Editing a minibinder against a RimJ/RimL family N-acetyltransferase

The target is a RimJ/RimL family protein N-acetyltransferase from Pseudomonadota.

Target sequence: MPHDIEFVPYDDTFLSLSWGWLNDPEIKALTMTPDFSRAAQASWYDSLPGRGDYLIWGVMYASRPVGVCGLKGIADGTGEYWGYIGDKTCWGKGVGGRMVGFIEDQARALGLGGIWLRVWDGNSRARGLYEKLGYRLDRHADDVVLLKKPLH

Starting binder: MTIEELFAIEDDEEFLAELVRYYEDYKRRHHHSLPDRMAIIQLEQAIVEFERARRAARAGSAHDRRERRRYERHLRALLRRARREAARRAAQ

Here is the predicted structure of the unmutated complex.
Amino acid sequence: MPHDIEFVPYDDTFLSLSWGWLNDPEIKALTMTPDFSRAAQASWYDSLPGRGDYLIWGVMYASRPVGVCGLKGIADGTGEYWGYIGDKTCWGKGVGGRMVGFIEDQARALGLGGIWLRVWDGNSRARGLYEKLGYRLDRHADDVVLLKKPLH
Amino acid sequence: MTIEELFAIEDDEEFLAELVRYYEDYKRRHHHSLPDRMAIIQLEQAIVEFERARRAARAGSAHDRRERRRYERHLRALLRRARREAARRAAQ
């Protein structure tokens, strides 16, 4: 059966869902997400229009909101990939690879020469995915692995 | 047309038509730098969100009307930033 994935603007639906997603202990650990308050989340959301170095999308899978992805720290020909799948029923179904691919397409359209990312050392699924997609070790400090990929 | 003139348009259909024209003109004139290409992506997203929020607010709750106003403020902020970025580069 076909599995449709769509990348849509990040809105209040995703804001609301991401509270629960990023407060799930498993997701929080895998994404290295610090504790945050409702007020901090709202302030972050309100700040998005002022960010000229930041792009964010909501991820839809089978017509349901399932995750978030984007680029941050966009400057000097590079950007940092970030993303997560909040709906755990969608893990292991290739959604993560589609998210990275979409963001790489956006980075190429922006004219970026490369993408980098940070991943928790213990997040073996994400590390395996990124390595398969051509991301290579740049730096390993403590429990954080920095990977990067040049774009052509 | 100034950004103030654009947002003074009361008719939603007219506003969206002028907004799309403004966005297309921006894209045509200002696509050579990373900040401009960023602004293009962000404006496109914001226009889509505003259109959706506008439709929801017509028959929707107080929440939907608050969200429509929020997306309008978001779009205005993006347009002003895009305009400032373009003006700065034109002066270089």
């Amino acid at each position: 059966m076909p599995h449709d994935i769509e990348f849509v603007p990040y809105d209040d639906t995703f804001l609301s869902l991401s509270w629960g997603w990023l407060n799930d202990p498993e997701i929080k650990a895998l994404t290295m997400t610090p504790d945050f308050s409702r007020a901090a989340q709202a302030s972050w959301y309100d700040s998005l229009p002022g960010r000229g170095d930041y792009l964010i999308w909501g991820v839809m899978y089978a017509s349901r909101p399932v995750g978030v992805c984007g680029l941050k720290g966009i400057a000097d020909g590079t950007g940092e990939y970030w993303g997560y799948i909040g709906d755990k029923t969608c893990w292991g179904k290739g959604v993560g690879g589609r998210m990275v691919g979409f963001i790489e397409d956006q980075a190429r359209a922006l004219g970026l020469g490369g993408i980098w990312l940070r991943v928790w050392d213990g997040n073996s699924r994400a590390r395996g995915l990124y390595e398969k997609l051509g991301y290579r070790l740049d730096r390993h400090a403590d429990d954080v692995v920095l990977l990067k990929k040049p774009l052509h | 047309m100034t950004i103030e003139e654009l947002f003074a348009i009361e008719d939603d259909e007219e506003f969206l038509a002028e907004l799309v024209r403004y966005y297309e003109d921006y894209k045509r004139r200002h696509h050579h730098s990373l900040p401009d290409r960023m602004a293009i992506i962000q404006l496109e997203q914001a226009i889509v969100e505003f259109e959706r929020a506008r439709r929801a607010a017509r028959a929707g709750s107080a929440h939907d009307r608050r969200e429509r106003r929020r997306y309008e403020r978001h779009l205005r902020a993006l347009l002003r930033r895009a305009r400032r970025e373009a003006a700065r580069r034109a002066a270089q």

Nothing here was measured: all structures and effects on binding are a model's predictions.

1. The first candidate carries p.Glu67Asp and p.Arg73Gln, both in binder helix 4. Glu67 lies against the target's like-charged Asp12, while Arg73 has no steady partner. The candidate ranks higher than the start and becomes the incumbent. Neither new residue keeps a target contact, so the shorter aspartate may ease repulsion, though the edits cannot be separated. Elsewhere, binder Met38 gains target Gly52, and binder Arg52 gains target Val8.

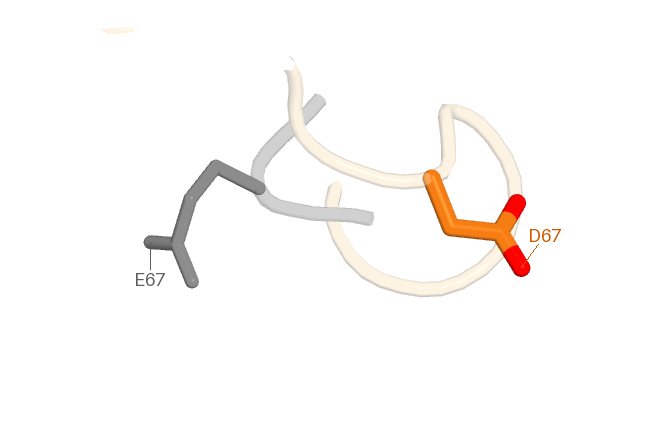
The p.Glu67Asp site, with no target residue near enough to draw; close-ups show old side chains gray, new ones orange and target residues blue. Each close-up shows one of several predicted models, with close polar atoms joined by dashes; the description keeps to bonds found in a majority of the models.

2. Next come p.Arg37Tyr, p.Ile41Val and p.Arg52Lys, in helix 3. Arg37 rests on target Leu110 and hydrogen-bonds to its backbone, Ile41 contacts target Leu55, Trp57 and Leu110, and Arg52 touches target Val8. Predicted affinity falls sharply, and the model finds no reliable placement for the binder. Tyrosine may be unable to reproduce arginine's bond, and valine may underfill the hydrophobic patch.

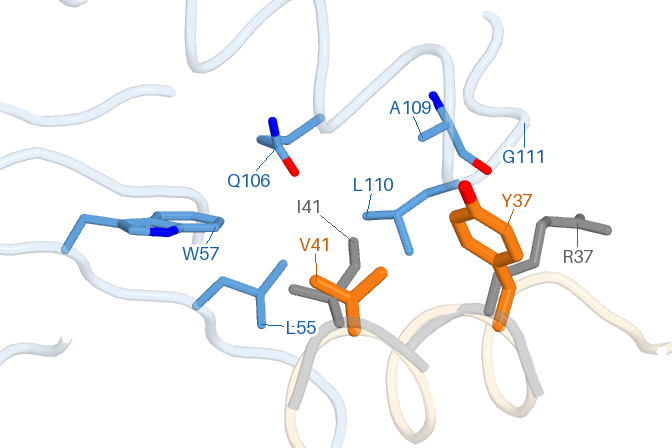
Edits p.Arg37Tyr and p.Ile41Val on the incumbent's pose, near target Leu55, Trp57 and Leu110.

3. The edits p.Arg37Met and p.Arg52Glu replace the arginines touching target Leu110 and Val8, respectively. This candidate ranks far lower, with an uncertain binding mode. Methionine's side chain cannot donate a hydrogen bond, and Glu52 might repel target Asp11, the salt-bridge partner of Arg52 in the starting design.

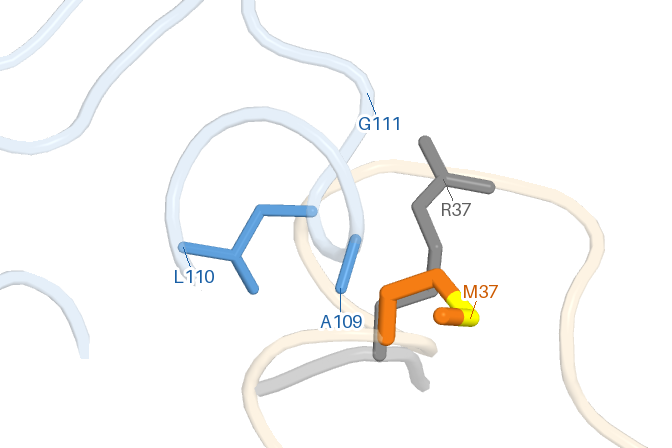
Edit p.Arg37Met on the incumbent's pose, beside target Ala109, Leu110 and Gly111.

4. This candidate combines p.Arg37Ser, p.Ile41Met and p.Val48Phe. Arg37 and Ile41 both lean on target Leu110, and Val48 meets target Pro9. By the model, it is much less likely to bind, and no dependable complex emerges. Serine is probably too short to reach the Leu110 backbone, although either larger hydrophobic replacement could also fit poorly.

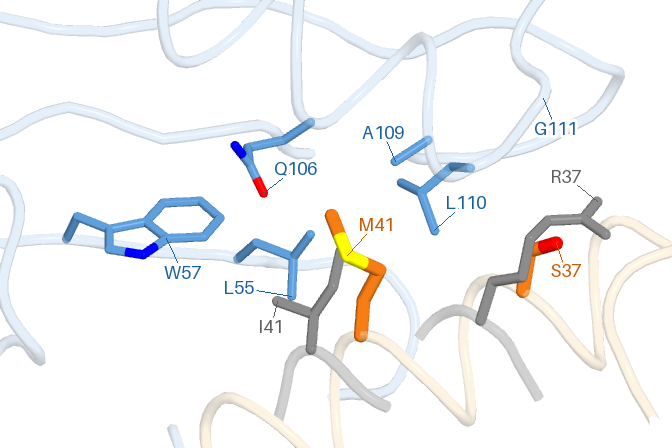
Edits p.Ile41Met and p.Arg37Ser, with target Leu55, Trp57 and Leu110.

5. The edits p.Val48Glu and p.Glu49Gln change residues that touch target Pro9, and p.His74Pro changes one touching target Pro49. Predicted affinity rises, making this the incumbent. All three replacements keep the same partners, so the contacts do not explain the gain. Proline within helix 4 might alter its shape, but no edit can be credited individually.

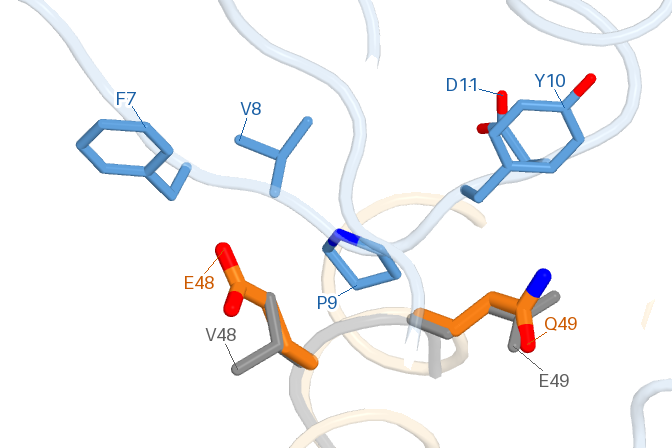
Edits p.Glu49Gln and p.Val48Glu, with target Phe7 through Asp11.

6. Here p.Arg37Glu accompanies p.Gln45Arg. Arg37 bonds to the backbone of target Leu110, while Gln45 bonds to that of target Ile56 and lies against Trp57. The pair is predicted to diminish binding greatly, leaving the binder without a settled position. Leu110 ends a target helix, where exposed carbonyl oxygens would be expected to favor arginine over a negative glutamate. Arg45 may also be too long for its site.

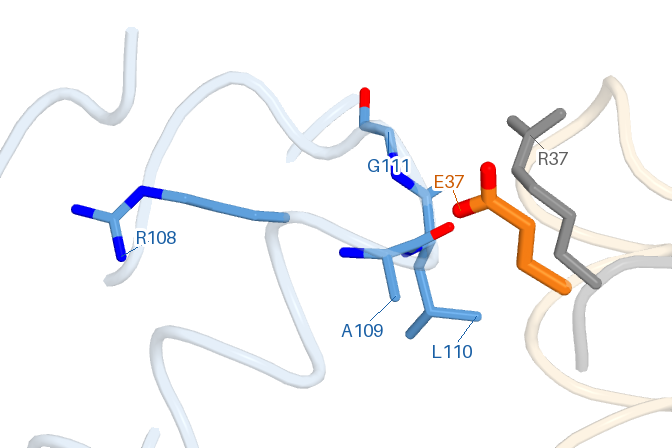
Edit p.Arg37Glu on the incumbent's pose, near target Arg108 through Gly111.

7. The next edits are p.Leu34Phe, p.Arg37Ser and p.Gln45His. Leu34 nestles against target Ile74, Leu110 and Leu112, while Arg37 and Gln45 bond to the target backbone at Leu110 and Ile56. Predicted affinity is far lower, and the model cannot dock the candidate convincingly. Disturbing both backbone bonds is a plausible cause, perhaps compounded by crowding from phenylalanine.

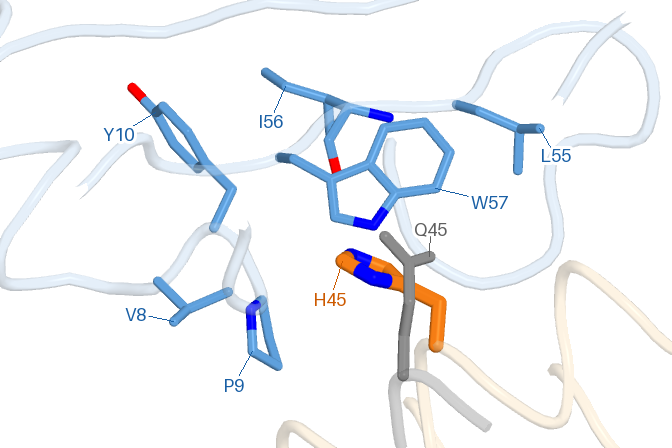
Edit p.Gln45His on the incumbent's pose, near target Pro9, Ile56 and Trp57.

8. With p.Gln45Met and p.Arg70Tyr, the candidate changes the glutamine bonded to target Ile56 and an arginine now salt-bridged to target Asp12. It ranks lower. Met45 touches target Pro9 and Trp57 but makes no backbone bond, and Tyr70 only grazes Asp12. Nonpolar contact apparently fails to repay the lost polar interactions, though the share of each is unknown.

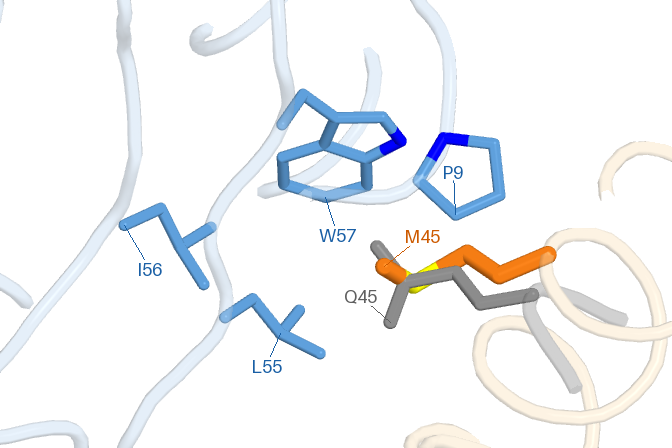
Edit p.Gln45Met, with target Pro9, Leu55, Ile56 and Trp57.

9. This candidate carries p.Gln45Tyr, p.Glu48Asp and p.Leu78Lys. Gln45 engages target Ile56 and Trp57, Glu48 touches target Pro9, and Leu78 has no lasting target contact. Predicted affinity falls steeply, with no trustworthy arrangement of the chains. A bulky ring replacing glutamine's amide beside the target strand is a likely culprit, but it is not tested alone.

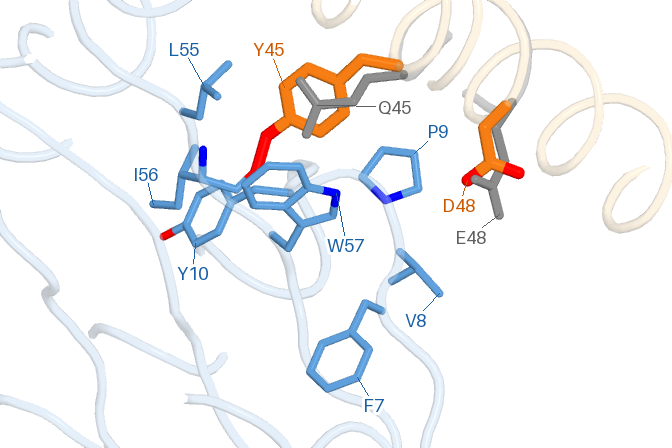
Edits p.Gln45Tyr and p.Glu48Asp, with target Pro9, Ile56 and Trp57.

10. The edits p.Met38His and p.Arg81Tyr affect both contacting helices. Met38 spreads across target Gly52, Asp53, Leu55, Ile74 and Leu110, and Arg81 bonds to the backbone of target Gly50. The candidate ranks far lower, and its placement is unresolved. Rigid, polar histidine probably suits the largely hydrophobic patch less than flexible methionine, while tyrosine may forfeit the Gly50 bond.

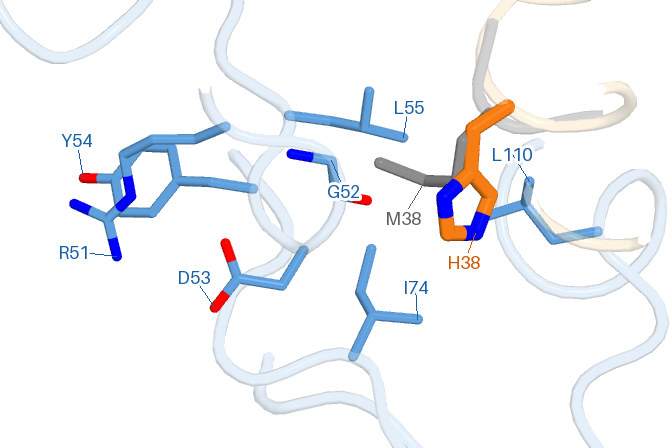
Edit p.Met38His, with target Arg51 through Leu55, Ile74 and Leu110.

11. Now p.Arg37Trp, p.Gln42Phe and p.Gln49Ile are combined. Arg37 bonds to target Leu110, Gln42 bonds to the backbone of target Arg51 and touches Leu55, and Gln49 meets target Pro9. The model rates this candidate much less likely to bind and offers no credible complex. The aromatic rings probably cannot replace the backbone bonds of the slender polar side chains.

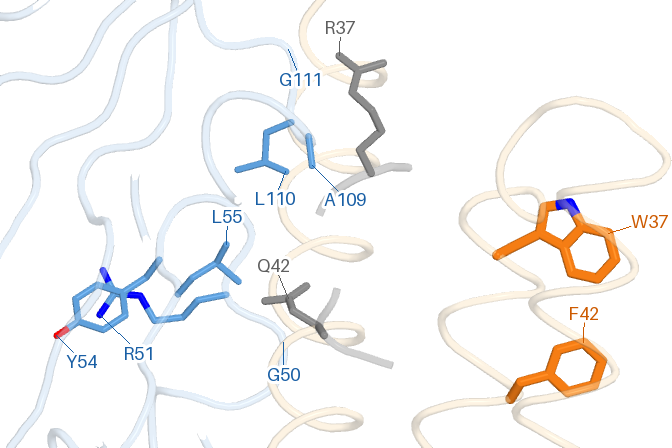
Edits p.Arg37Trp and p.Gln42Phe on the incumbent's pose, near target Arg51, Leu55 and Leu110.

12. The edit p.Glu48Asp returns, alongside p.Asp67Met. Glu48 rests on target Pro9, and Asp67 has no steady partner. Together they are predicted to boost binding, and the candidate becomes the incumbent. Asp48 retains Pro9, while Met67 stays clear of the target. Binder Gln42 gains packing and a backbone bond at target Gly50, and binder Arg70 bonds to the backbone of target Tyr45. Removing negative charge near target Asp12 may help the binder settle. Since Asp48 is tolerated here, the other edits in candidate 9 look more suspect.

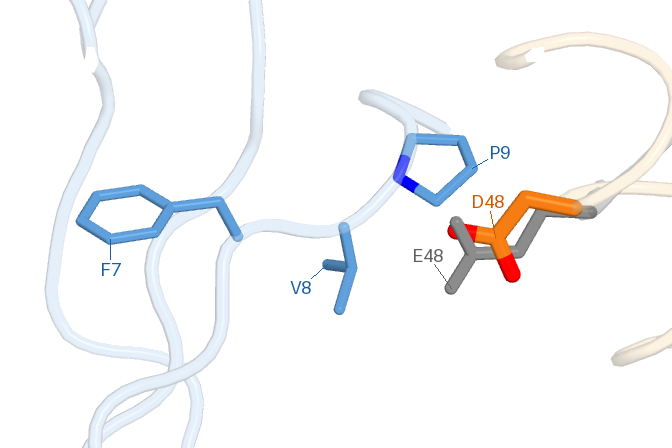
Edit p.Glu48Asp, with target Phe7, Val8 and Pro9.

13. This candidate pairs p.Gln49Ala with p.Pro74Arg, at residues touching target Pro9 and Pro49, respectively. Predicted affinity is much lower. Both contacts survive, and Arg74 also reaches target Tyr45. However, binder Gln42 loses target Gly50, and binder Arg70 trades its Tyr45 bond for a salt bridge with target Asp12. The long arginine may shift how the binder sits.

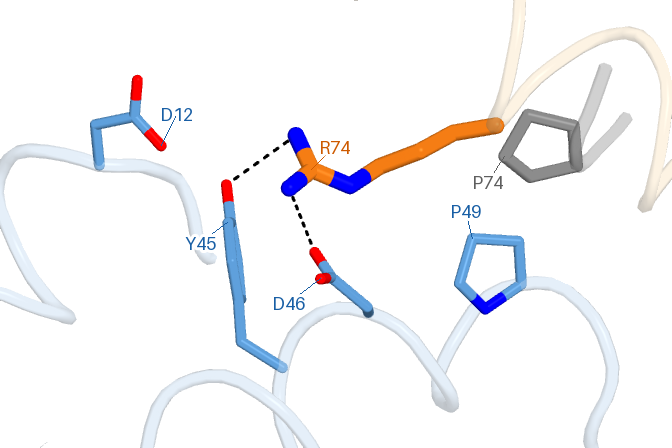
Edit p.Pro74Arg, with the old binder overlaid on the new pose, near target Asp12, Tyr45, Asp46 and Pro49.

14. Here p.Pro74Arg comes with p.Asp48Glu, replacing the residues on target Pro49 and Pro9, respectively. The candidate ranks far lower. Glu48 keeps Pro9, and Arg74 keeps Pro49 while adding packing and a backbone bond at target Tyr45. Binder Gln42 again leaves target Gly50. Because an earlier incumbent carried Glu48, arginine is the likelier cause, despite its added contacts.

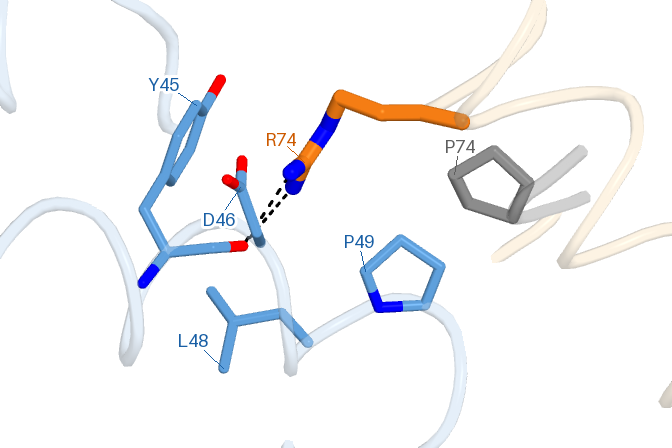
Edit p.Pro74Arg, with the old binder overlaid on the new pose, near target Tyr45, Asp46, Leu48 and Pro49.

15. The edits p.Pro35Asn and p.Pro74Arg replace a helix 3 proline without steady target contact and the helix 4 proline on target Pro49. Predicted affinity falls sharply. Asn35 finds no partner and Arg74 keeps Pro49, but the binder's Gln42 and Arg70 lose their bonds to target Gly50 and Tyr45. Large losses with different companion edits implicate Arg74, perhaps because it unsettles Gln42's hold on the target loop.

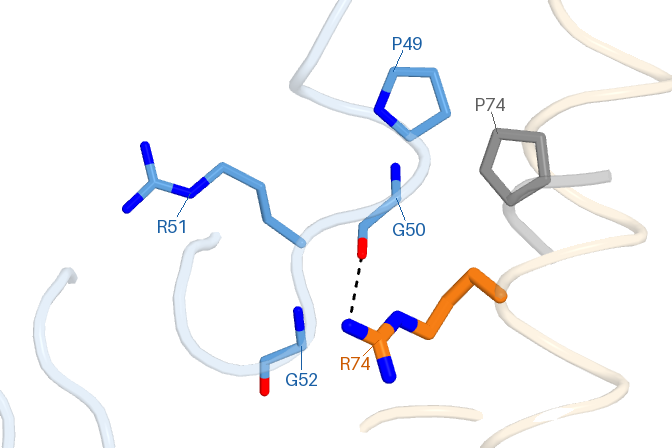
Edit p.Pro74Arg, with target Pro49 through Gly52.

Candidate 12 is the best overall, ranking far higher than the start with a confidently predicted interface. Its net edits are p.Val48Asp, p.Glu49Gln, p.Glu67Met, p.Arg73Gln and p.His74Pro.

Final binder: MTIEELFAIEDDEEFLAELVRYYEDYKRRHHHSLPDRMAIIQLEQAIDQFERARRAARAGSAHDRRMRRRYEQPLRALLRRARREAARRAAQ

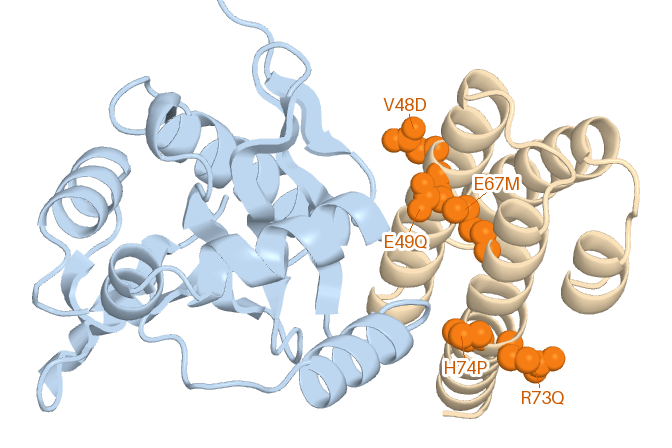
The final complex, with the target pale blue, the binder pale orange and side chains differing from the start as orange spheres.

The predictions favor a binder whose helix 3 covers the target's Leu55, Trp57, Ile74 and Leu110 with aliphatic side chains, here Leu34, Met38 and Ile41. Around them, they favor polar side chains that reach the target backbone: binder Arg37 to Leu110, Gln42 to Gly50 and Arg51, and Gln45 to Ile56. In helix 4, binder Arg70 pairs with target Asp46 and bonds to Tyr45, while binder Arg81 bonds to target Gly50. Every candidate replacing one of these polar residues ranks lower, though always with other edits present.

Binder position 48, beside target Pro9, accepts valine or either acid. The predictions lean toward neutral residues at binder positions 49 and 67 and a compact one at 74. They disfavor arginine at 74, and aromatic rings in place of the side chains that bond to the target backbone.